The binder covered a mostly helical surface of the target, a bacterial DUF6285 domain-containing protein, where nonpolar side chains lay among several arginines. The binder itself was a 79-residue minibinder of helices and strands.

Target sequence: MPDRPDALELLEAVRGFLETEVAKGATDPRLRFRALVAANALSIAGRELVLDETSPSAEARILRELLREAPSGAPPAEEALALSWELCRRIRAGTSPSETAGAVRRIVEGKLAAASPRYLQKKR

Starting binder sequence: SLKVTVKDVLKAALLVSPGIDEDDGYEMDTEDDAKEIFSVLGMTVTKVTVSEYEEGIVAIVEGPYKSGSKFPLFVVFDN

Predicted complex (target, then binder):
């Protein structure tokens, strides 16, 4: 029998506190702003708990294809991070492949679908 | 053209990760506004790189997290 409140219930409770007591009660506009950002971050975390994650394996695969690297055997999230830093180095050096923008676009579109589905619907 | 500003890059990066949208009522009028959002989320922005390609403009946001981690955040814009 899982403990109560569960993680989603805890996130919602803290989000509500930040919005309705901290932000709404703040006389300092900067505190109000920061509290609202924190509340939004809790909503994002809650959505990630119930969604299938954006796959680090997909990011690593796209980056391997772009950079012409063999699979490293590392966990996908570690591999994707290492490849992201290598791409960063190549971009700064002016040596990244001509397909760099297309590969980054594919990765970004996947992240937007998970993190900001309303943005994709609005079509910017 | 390609006069993608640092503010534009930071706003796009916030949309991609963690999914903060200016339409949610956040005031992101300045570069410092966007940097403060990153700061609340635990990241100090220290470097922004912008690079042009035939198919788009790629930008990278970098800086340490309070956790001690470092991750490059990539965004892309149409030309």
């Amino acid at each position: 029998m899982p403990d109560r409140p569960d993680a989603l219930e805890l996130l919602e409770a803290v989000r509500g506190f930040l919005e309705t007591e901290v932000a709404k009660g703040a006389t300092d506009p900067r505190l109000r702003f920061r509290a609202l950002v924190a509340a939004n971050a809790l909503s994002i975390a809650g959505r990630e708990l119930v969604l299938d994650e954006t796959s680090p394996s997909a990011e690593a695969r796209i980056l391997r294809e772009l950079l012409r690297e063999a699979p490293s055997g590392a966990p996908p999230a570690e591999e994707a991070l290492a490849l992201s830093w290598e791409l960063c180095r190549r971009i700064r050096a002016g040596t990244s492949p001509s397909e760099t923008a297309g590969a980054v676009r594919r990765i970004v579109e996947g992240k937007l679908a998970a993190a900001s589905p309303r943005y994709l619907q609005k079509k910017r | 053209s390609l006069k993608v500003t640092v503010k534009d890059v930071l706003k796009a990066a916030l949309l991609v990760s963690p999914g903060i949208d200016e339409d949610d009522g956040y005031e992101m009028d300045t570069e410092d506004d966007a940097k403060e959002i990153f700061s609340v989320l635990g990241m100090t922005v220290t470097k922004v790189t912008v690079s042009e390609y035939e198919e788009g403009i790629v930008a990278i946001v970098e800086g340490p997290y309070k956790s001690g981690s470092k991750f490059p955040l990539f965004v892309v814009f149409d030309n």

All structures here were computed, and every change in binding reflects a prediction for the modelled interface, not a measurement. Each design added mutations to the working design, the best binder up to that point, and was compared with it.

## Design 1: positions 62 and 76

With E to H at position 62 and V to G at position 76, predicted engagement with the target faded sharply. On neighboring binder strands, E62 had formed a salt bridge with target R92 and lain against W85, while V76 had rested on target V104 and R105. Histidine lacks the negative charge and glycine has no side chain, so either could have mattered. The variant could not be placed reliably on the target, and the start remained the working design.

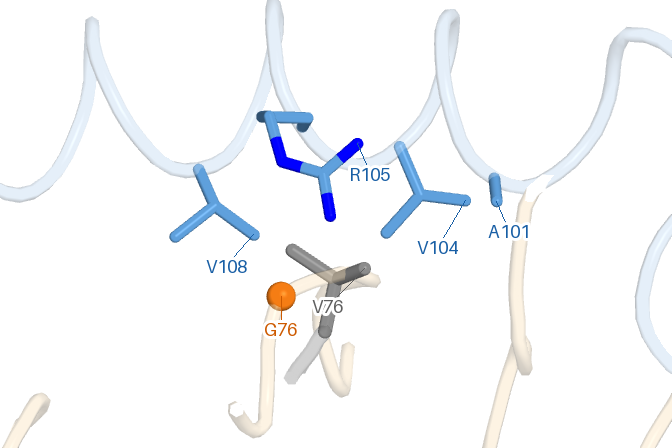
V to G at position 76, laid onto the earlier pose near target A101, V104, R105 and V108, with the old side chain gray, the new residue orange and target residues blue. These views use one predicted model apiece and draw its polar contacts as dashes; a bond that most other predictions lack is treated as absent in the text.

## Design 2: positions 36 and 72

When the binder underwent E to T at position 36 and P to E at position 72, its complex was predicted to form less readily. Binder E36, in the second helix, had paired with target R30 and R34, whereas the short, neutral threonine only grazed R34. In a loop, the new glutamate kept proline's contact with target W85 but lost S84. The missing salt bridges were a plausible cause, though not an isolated one. Neither mutation was kept.

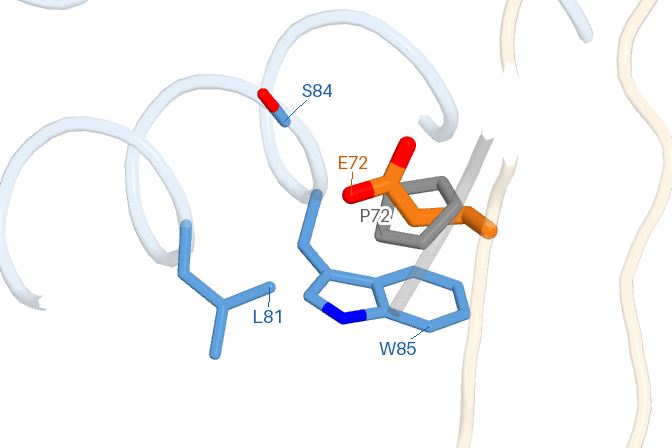
P to E at position 72, beside target L81, S84 and W85.

## Design 3: positions 21 and 27

After D to N at position 21 and E to P at position 27, affinity was estimated to be close to that of the working design. Neutralizing binder D21 removed its salt bridge with target K122, leaving a faint contact with Y119. Further along the loop, proline settled against target F33, which glutamate had only brushed. The effects may have cancelled, or both may have been small. The working design stayed unchanged.

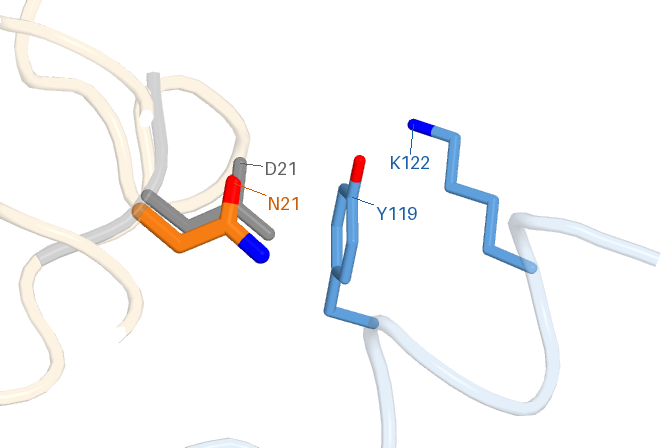
D to N at position 21, with target Y119 and K122.

## Design 4: positions 40 and 74

With V to A at position 40 and F to G at position 74, the modelled binder appeared to bind far less tightly. Binder F74, on the third strand, had filled a largely nonpolar patch formed by target S84, L87, C88, I91 and V104, which glycine left almost bare. In the second helix, V40 had fitted against target R34, V37 and A38, while alanine scarcely reached R34. Removing nonpolar bulk at both sites probably explained the loss, and the pair was dropped.

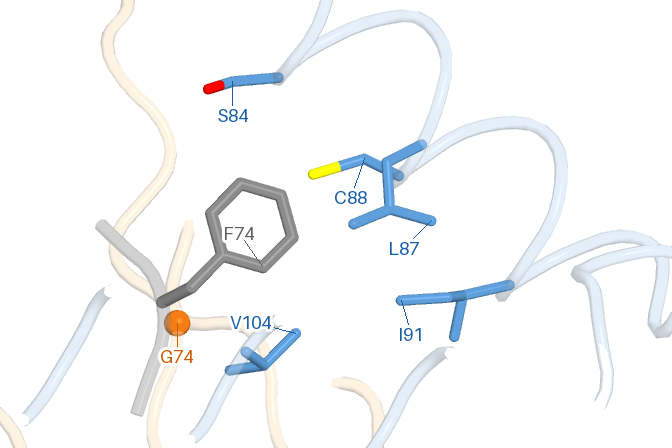
F to G at position 74, among target S84, L87, C88, I91 and V104.

## Design 5: positions 53 and 55

The predicted outcome for Y to D at position 53 and E to D at position 55 was a large loss. Binder Y53, on the first strand, had hydrogen-bonded to target S96 and covered T100 and A101. Aspartate replaced this with a hydrogen bond to the A101 backbone. At loop position 55, the backbone hydrogen bond to target R105 survived. Losing the aromatic ring therefore seemed the likelier cause. The design was not carried forward.

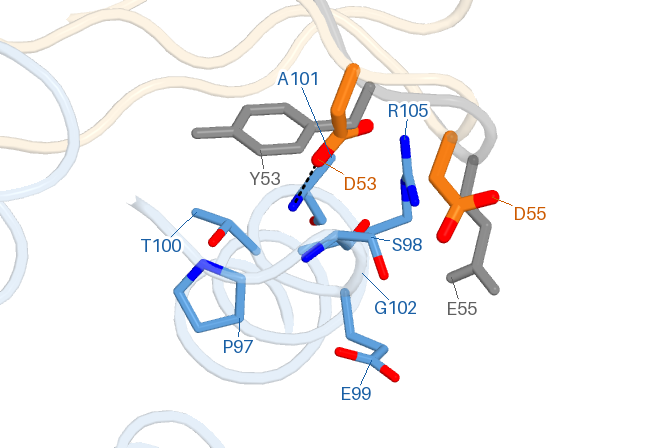
Y to D at position 53 and E to D at position 55, near target P97, T100, A101 and R105.

## Design 6: positions 15 and 40

Once L to S at position 15 and V to P at position 40 were introduced, the design became a much weaker binder in the prediction. Binder L15, in the first helix, had nestled against target L112, S116 and Y119, a surface that the small, polar serine hardly reached. Proline retained target R34 but lost V37 and A38, and may also have strained the second helix. The binder shifted on the target, and both mutations were discarded.

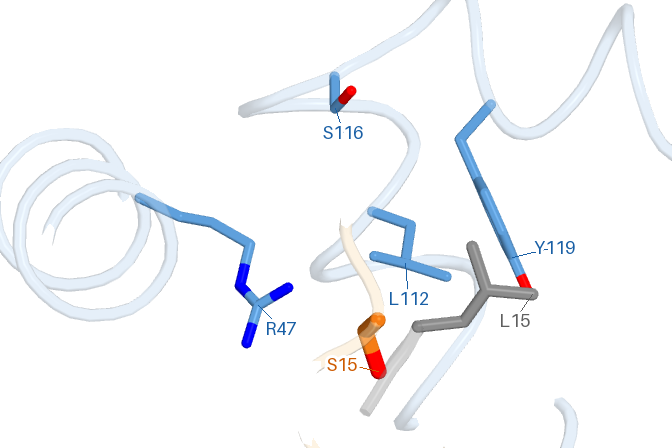
L to S at position 15, with target R47, L112, S116 and Y119.

## Design 7: positions 15 and 51

With L to M at position 15 and S to P at position 51, predicted engagement fell steeply. No dependable binding arrangement emerged, so the new contacts were unknown. Methionine preserved the nonpolar character of binder L15, and binder S51 had only skimmed target I91. Proline removes a backbone hydrogen-bond donor and may have disrupted the first strand, although methionine could not be cleared. The working design stood.

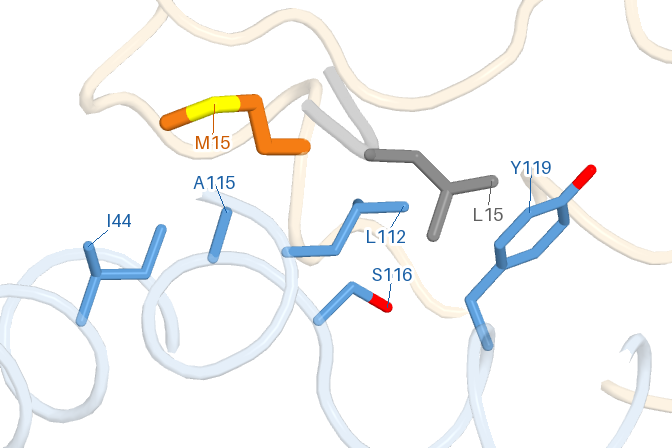
L to M at position 15, near target I44, L112, A115, S116 and Y119.

## Design 8: positions 70 and 77

Given K to A at position 70 and F to Q at position 77, the complex was expected to form much less readily. Both binder positions made only marginal contacts before and after, loop position 70 near target W85 and strand position 77 near R105. These did not explain the result. The binder moved, however, and its V16 left target K111 and L112, so F77 may have been supporting the binder's own fold. Neither mutation was retained.

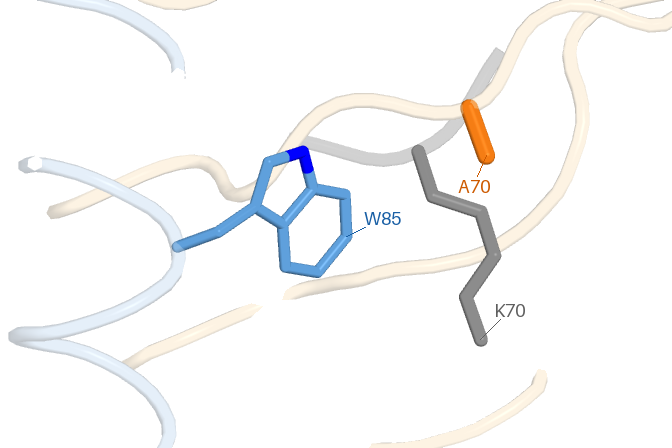
K to A at position 70, beside target W85.

## Design 9: positions 26 and 74

For Y to F at position 26 and F to K at position 74, estimated affinity was far below that of the working design. In its loop, binder Y26 had hydrogen-bonded to target N40 and the L36 backbone, and phenylalanine lacks its hydroxyl. Lysine brought a charge to the position that had faced target L87, I91 and V104, probably a costly mismatch. The complex was too uncertain to show new contacts, and the pair was set aside.

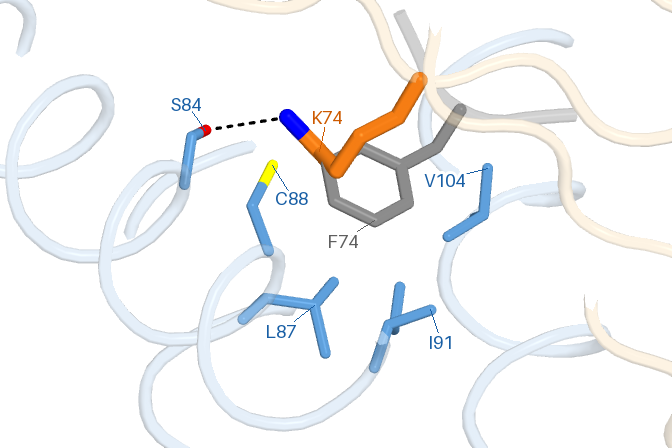
F to K at position 74, with target S84, L87, C88, I91 and V104.

## Design 10: positions 53 and 72

With Y to W at position 53 and P to L at position 72, the binder appeared, by computation, to hold the target far less tightly. Tryptophan extended to target P97 and S98 but lost tyrosine's hydrogen bond to S96. Leucine added target C88 to proline's contacts. Meanwhile the binder shifted, and its first helix lost contacts with target I44, K111 and S116. The larger side chains may have levered it out of position. They were not kept.

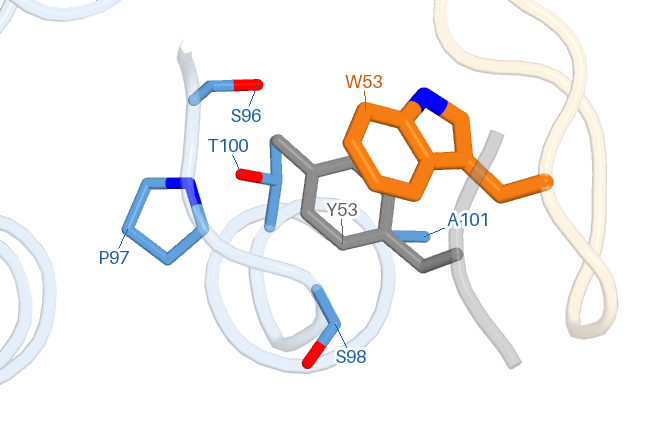
Y to W at position 53, with the old binder laid onto the new pose, near target S96, P97, S98, T100 and A101.

## Design 11: positions 36 and 74

The computed result of E to K at position 36 and F to H at position 74 was a heavy loss. Lysine put a positive charge where binder E36 had attracted target R30 and R34. Histidine kept a ring at position 74, but a smaller and more polar one for that nonpolar patch. Both were plausible liabilities, and without a trustworthy modelled complex their contacts could not be read. The working design was unchanged.

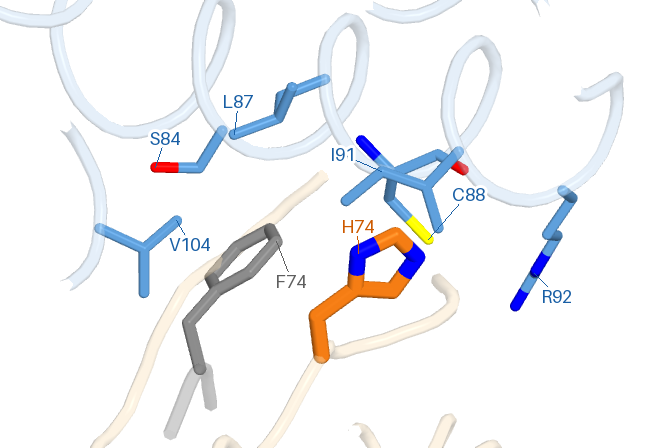
F to H at position 74, laid onto the earlier pose, among target S84, L87, C88, I91, R92 and V104.

## Design 12: positions 71 and 76

Once F to D at position 71 and V to A at position 76 were made, the design became a far weaker predicted binder. In a loop, aspartate still met target L81, as phenylalanine had, and alanine still met target V104 and R105. The same partners did not guarantee the same fit: a carboxylate suits leucine poorly, and alanine buries less surface than valine. The binder's first helix also lost contacts. The mutations went no further.

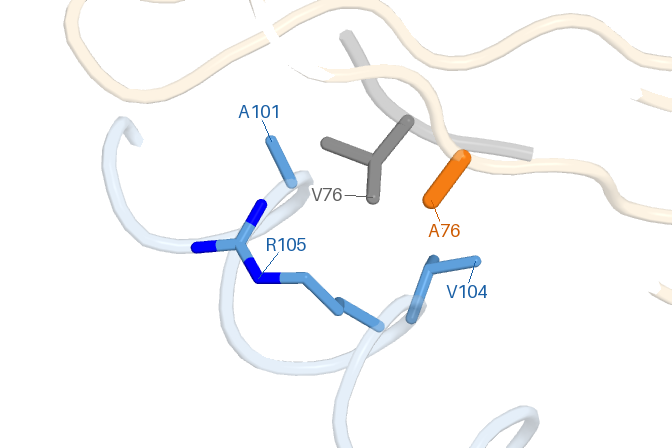
V to A at position 76, with the old binder laid onto the new pose, near target A101, V104 and R105.

## Design 13: positions 36 and 76

With E to K at position 36 and V to S at position 76, predicted engagement dropped markedly. The binder again had no reliable placement. Lysine presumably repelled target R30 and R34, while serine offered little nonpolar surface to target V104. Every smaller replacement for binder V76 had accompanied a large predicted loss, though always alongside another mutation. The start remained the working design.

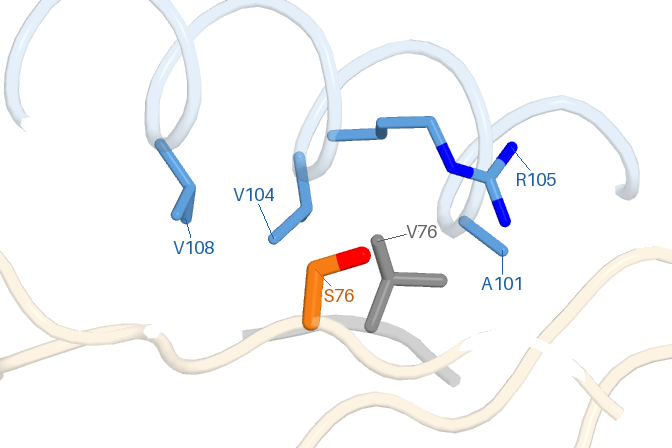
V to S at position 76, with target A101, V104, R105 and V108.

## Design 14: positions 18 and 55

When the binder underwent P to F at position 18 and E to D at position 55, the complex was predicted to form more readily. In the first helix, proline had rested on target I44, whereas phenylalanine only lightly touched N40 and I44. Aspartate kept the backbone hydrogen bond to target R105. These contacts did not explain the gain, although replacing proline may have relaxed the helix. Both mutations entered the working design, and the presence of D55 here suggested that design 5 had suffered mainly at position 53.

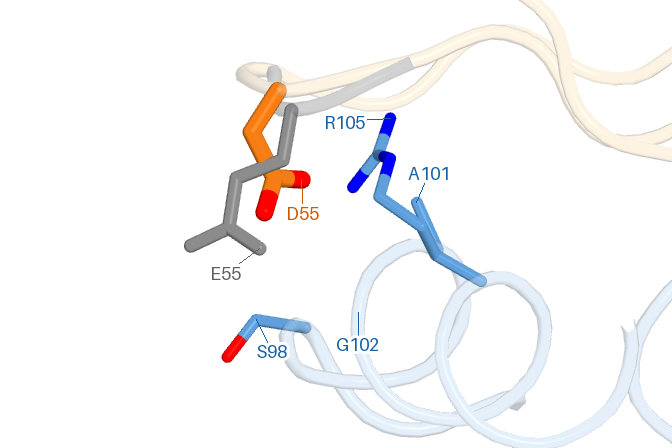
E to D at position 55, near target S98, A101, G102 and R105.

## Design 15: positions 21 and 25

After D to N at position 21 and G to D at position 25, affinity was estimated to be higher than that of the working design. Binder D21 had by now only fleeting contact with target Y119 and K122, and asparagine instead brushed F33. Binder G25 had no steady partner, while aspartate approached target P29 and R32.

The larger changes lay nearby. Binder I20 settled onto target F33 and V37, binder Y26 left V37, and binder F18 gained a backbone hydrogen bond to target N40. The loop had apparently rearranged. N21 had brought no predicted gain in design 3, but its companion and background differed there, so neither mutation could take sole credit. Both joined the working design.

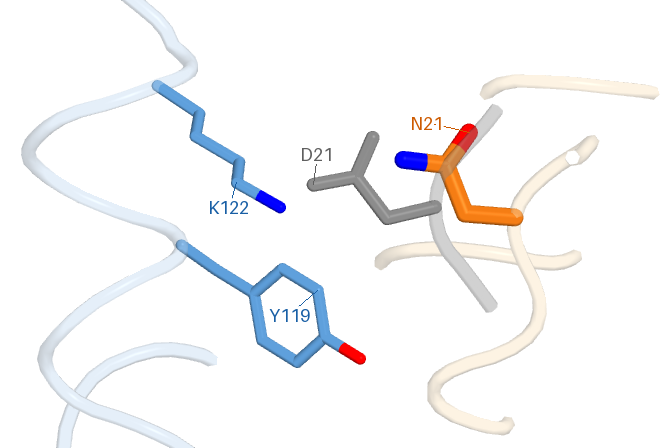
D to N at position 21, shown with target Y119 and K122.

## Design 16: positions 18 and 26

With F to M at position 18 and Y to W at position 26, the modelled binder appeared to bind less tightly. Methionine lay against target A41 and I44 but lacked the backbone hydrogen bond to N40. Tryptophan moved to target V37, leaving R30 and F33, where tyrosine had sat. Binder I20 lost F33 and V37, perhaps crowded out by the larger ring. Design 15 remained the working design.

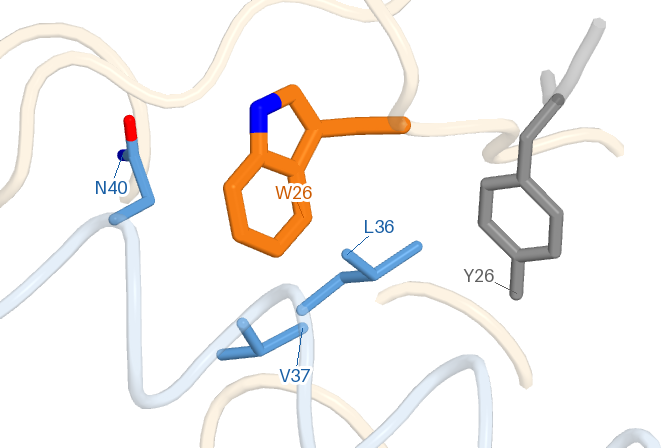
Y to W at position 26, with the old binder laid onto the new pose, near target L36, V37 and N40.

## Design 17: positions 62 and 74

The predicted outcome for E to Q at position 62 and F to Y at position 74 was a large loss. Glutamine stayed against target W85 but traded the R92 salt bridge for a hydrogen bond. Tyrosine kept phenylalanine's partners and added hydrogen bonds to the target backbone at S84 and C88. Those bonds may not have repaid the lost charge pairing or the burial of a hydroxyl. Binder I20 also left target F33. Neither mutation was adopted.

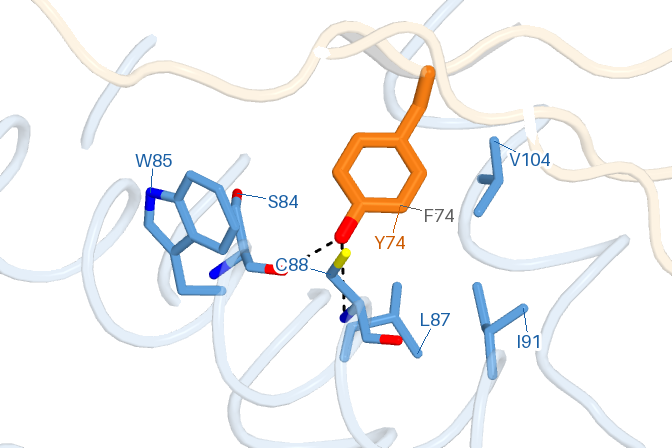
F to Y at position 74, among target S84, W85, L87, C88, I91 and V104.

## What the target favored

Design 15 was the best overall, with a confidently modelled interface and better predicted binding than the start. It carried P to F at position 18, D to N at position 21, G to D at position 25 and E to D at position 55.

Final binder sequence: SLKVTVKDVLKAALLVSFGINEDDDYEMDTEDDAKEIFSVLGMTVTKVTVSEYEDGIVAIVEGPYKSGSKFPLFVVFDN

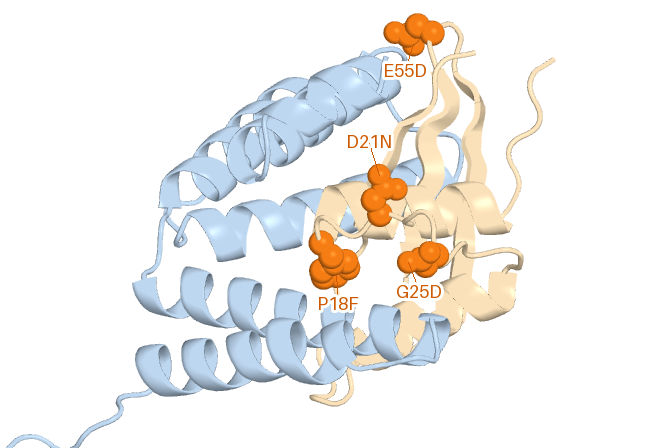
The whole final complex, with the target pale blue, the binder pale orange and the side chains that differ from the start as orange spheres.

Because mutations always came in pairs, preferences at single positions remained inferences. The predictions favored a closely fitted nonpolar face on the binder's strands: F74 against target L87, C88, I91 and V104, with I60 and V76 alongside. Binder Y53 supplied a ring for target T100 and A101 and a hydrogen bond to S96, while P72 suited target S84 and W85. In the helices, the predictions favored binder L15 against target L112 and V40 against target V37 and A38.

They also favored acidic side chains opposite the target's arginines, especially binder E36 at R30 and R34 and binder E62 at R92. Binder D23 and D78 added salt bridges to target R32 and R105. The stretch from binder position 18 to 26 offered room for change, and fared best with F18 by target N40 and I44, I20 on target F33 and V37, and Y26 beside target R30 and F33.

The predictions argued against shrinking the nonpolar anchors, putting polar groups at position 74, removing or reversing the charges at positions 36 and 62, introducing proline at positions 40 or 51, and enlarging the tyrosines at positions 26 or 53 to tryptophan.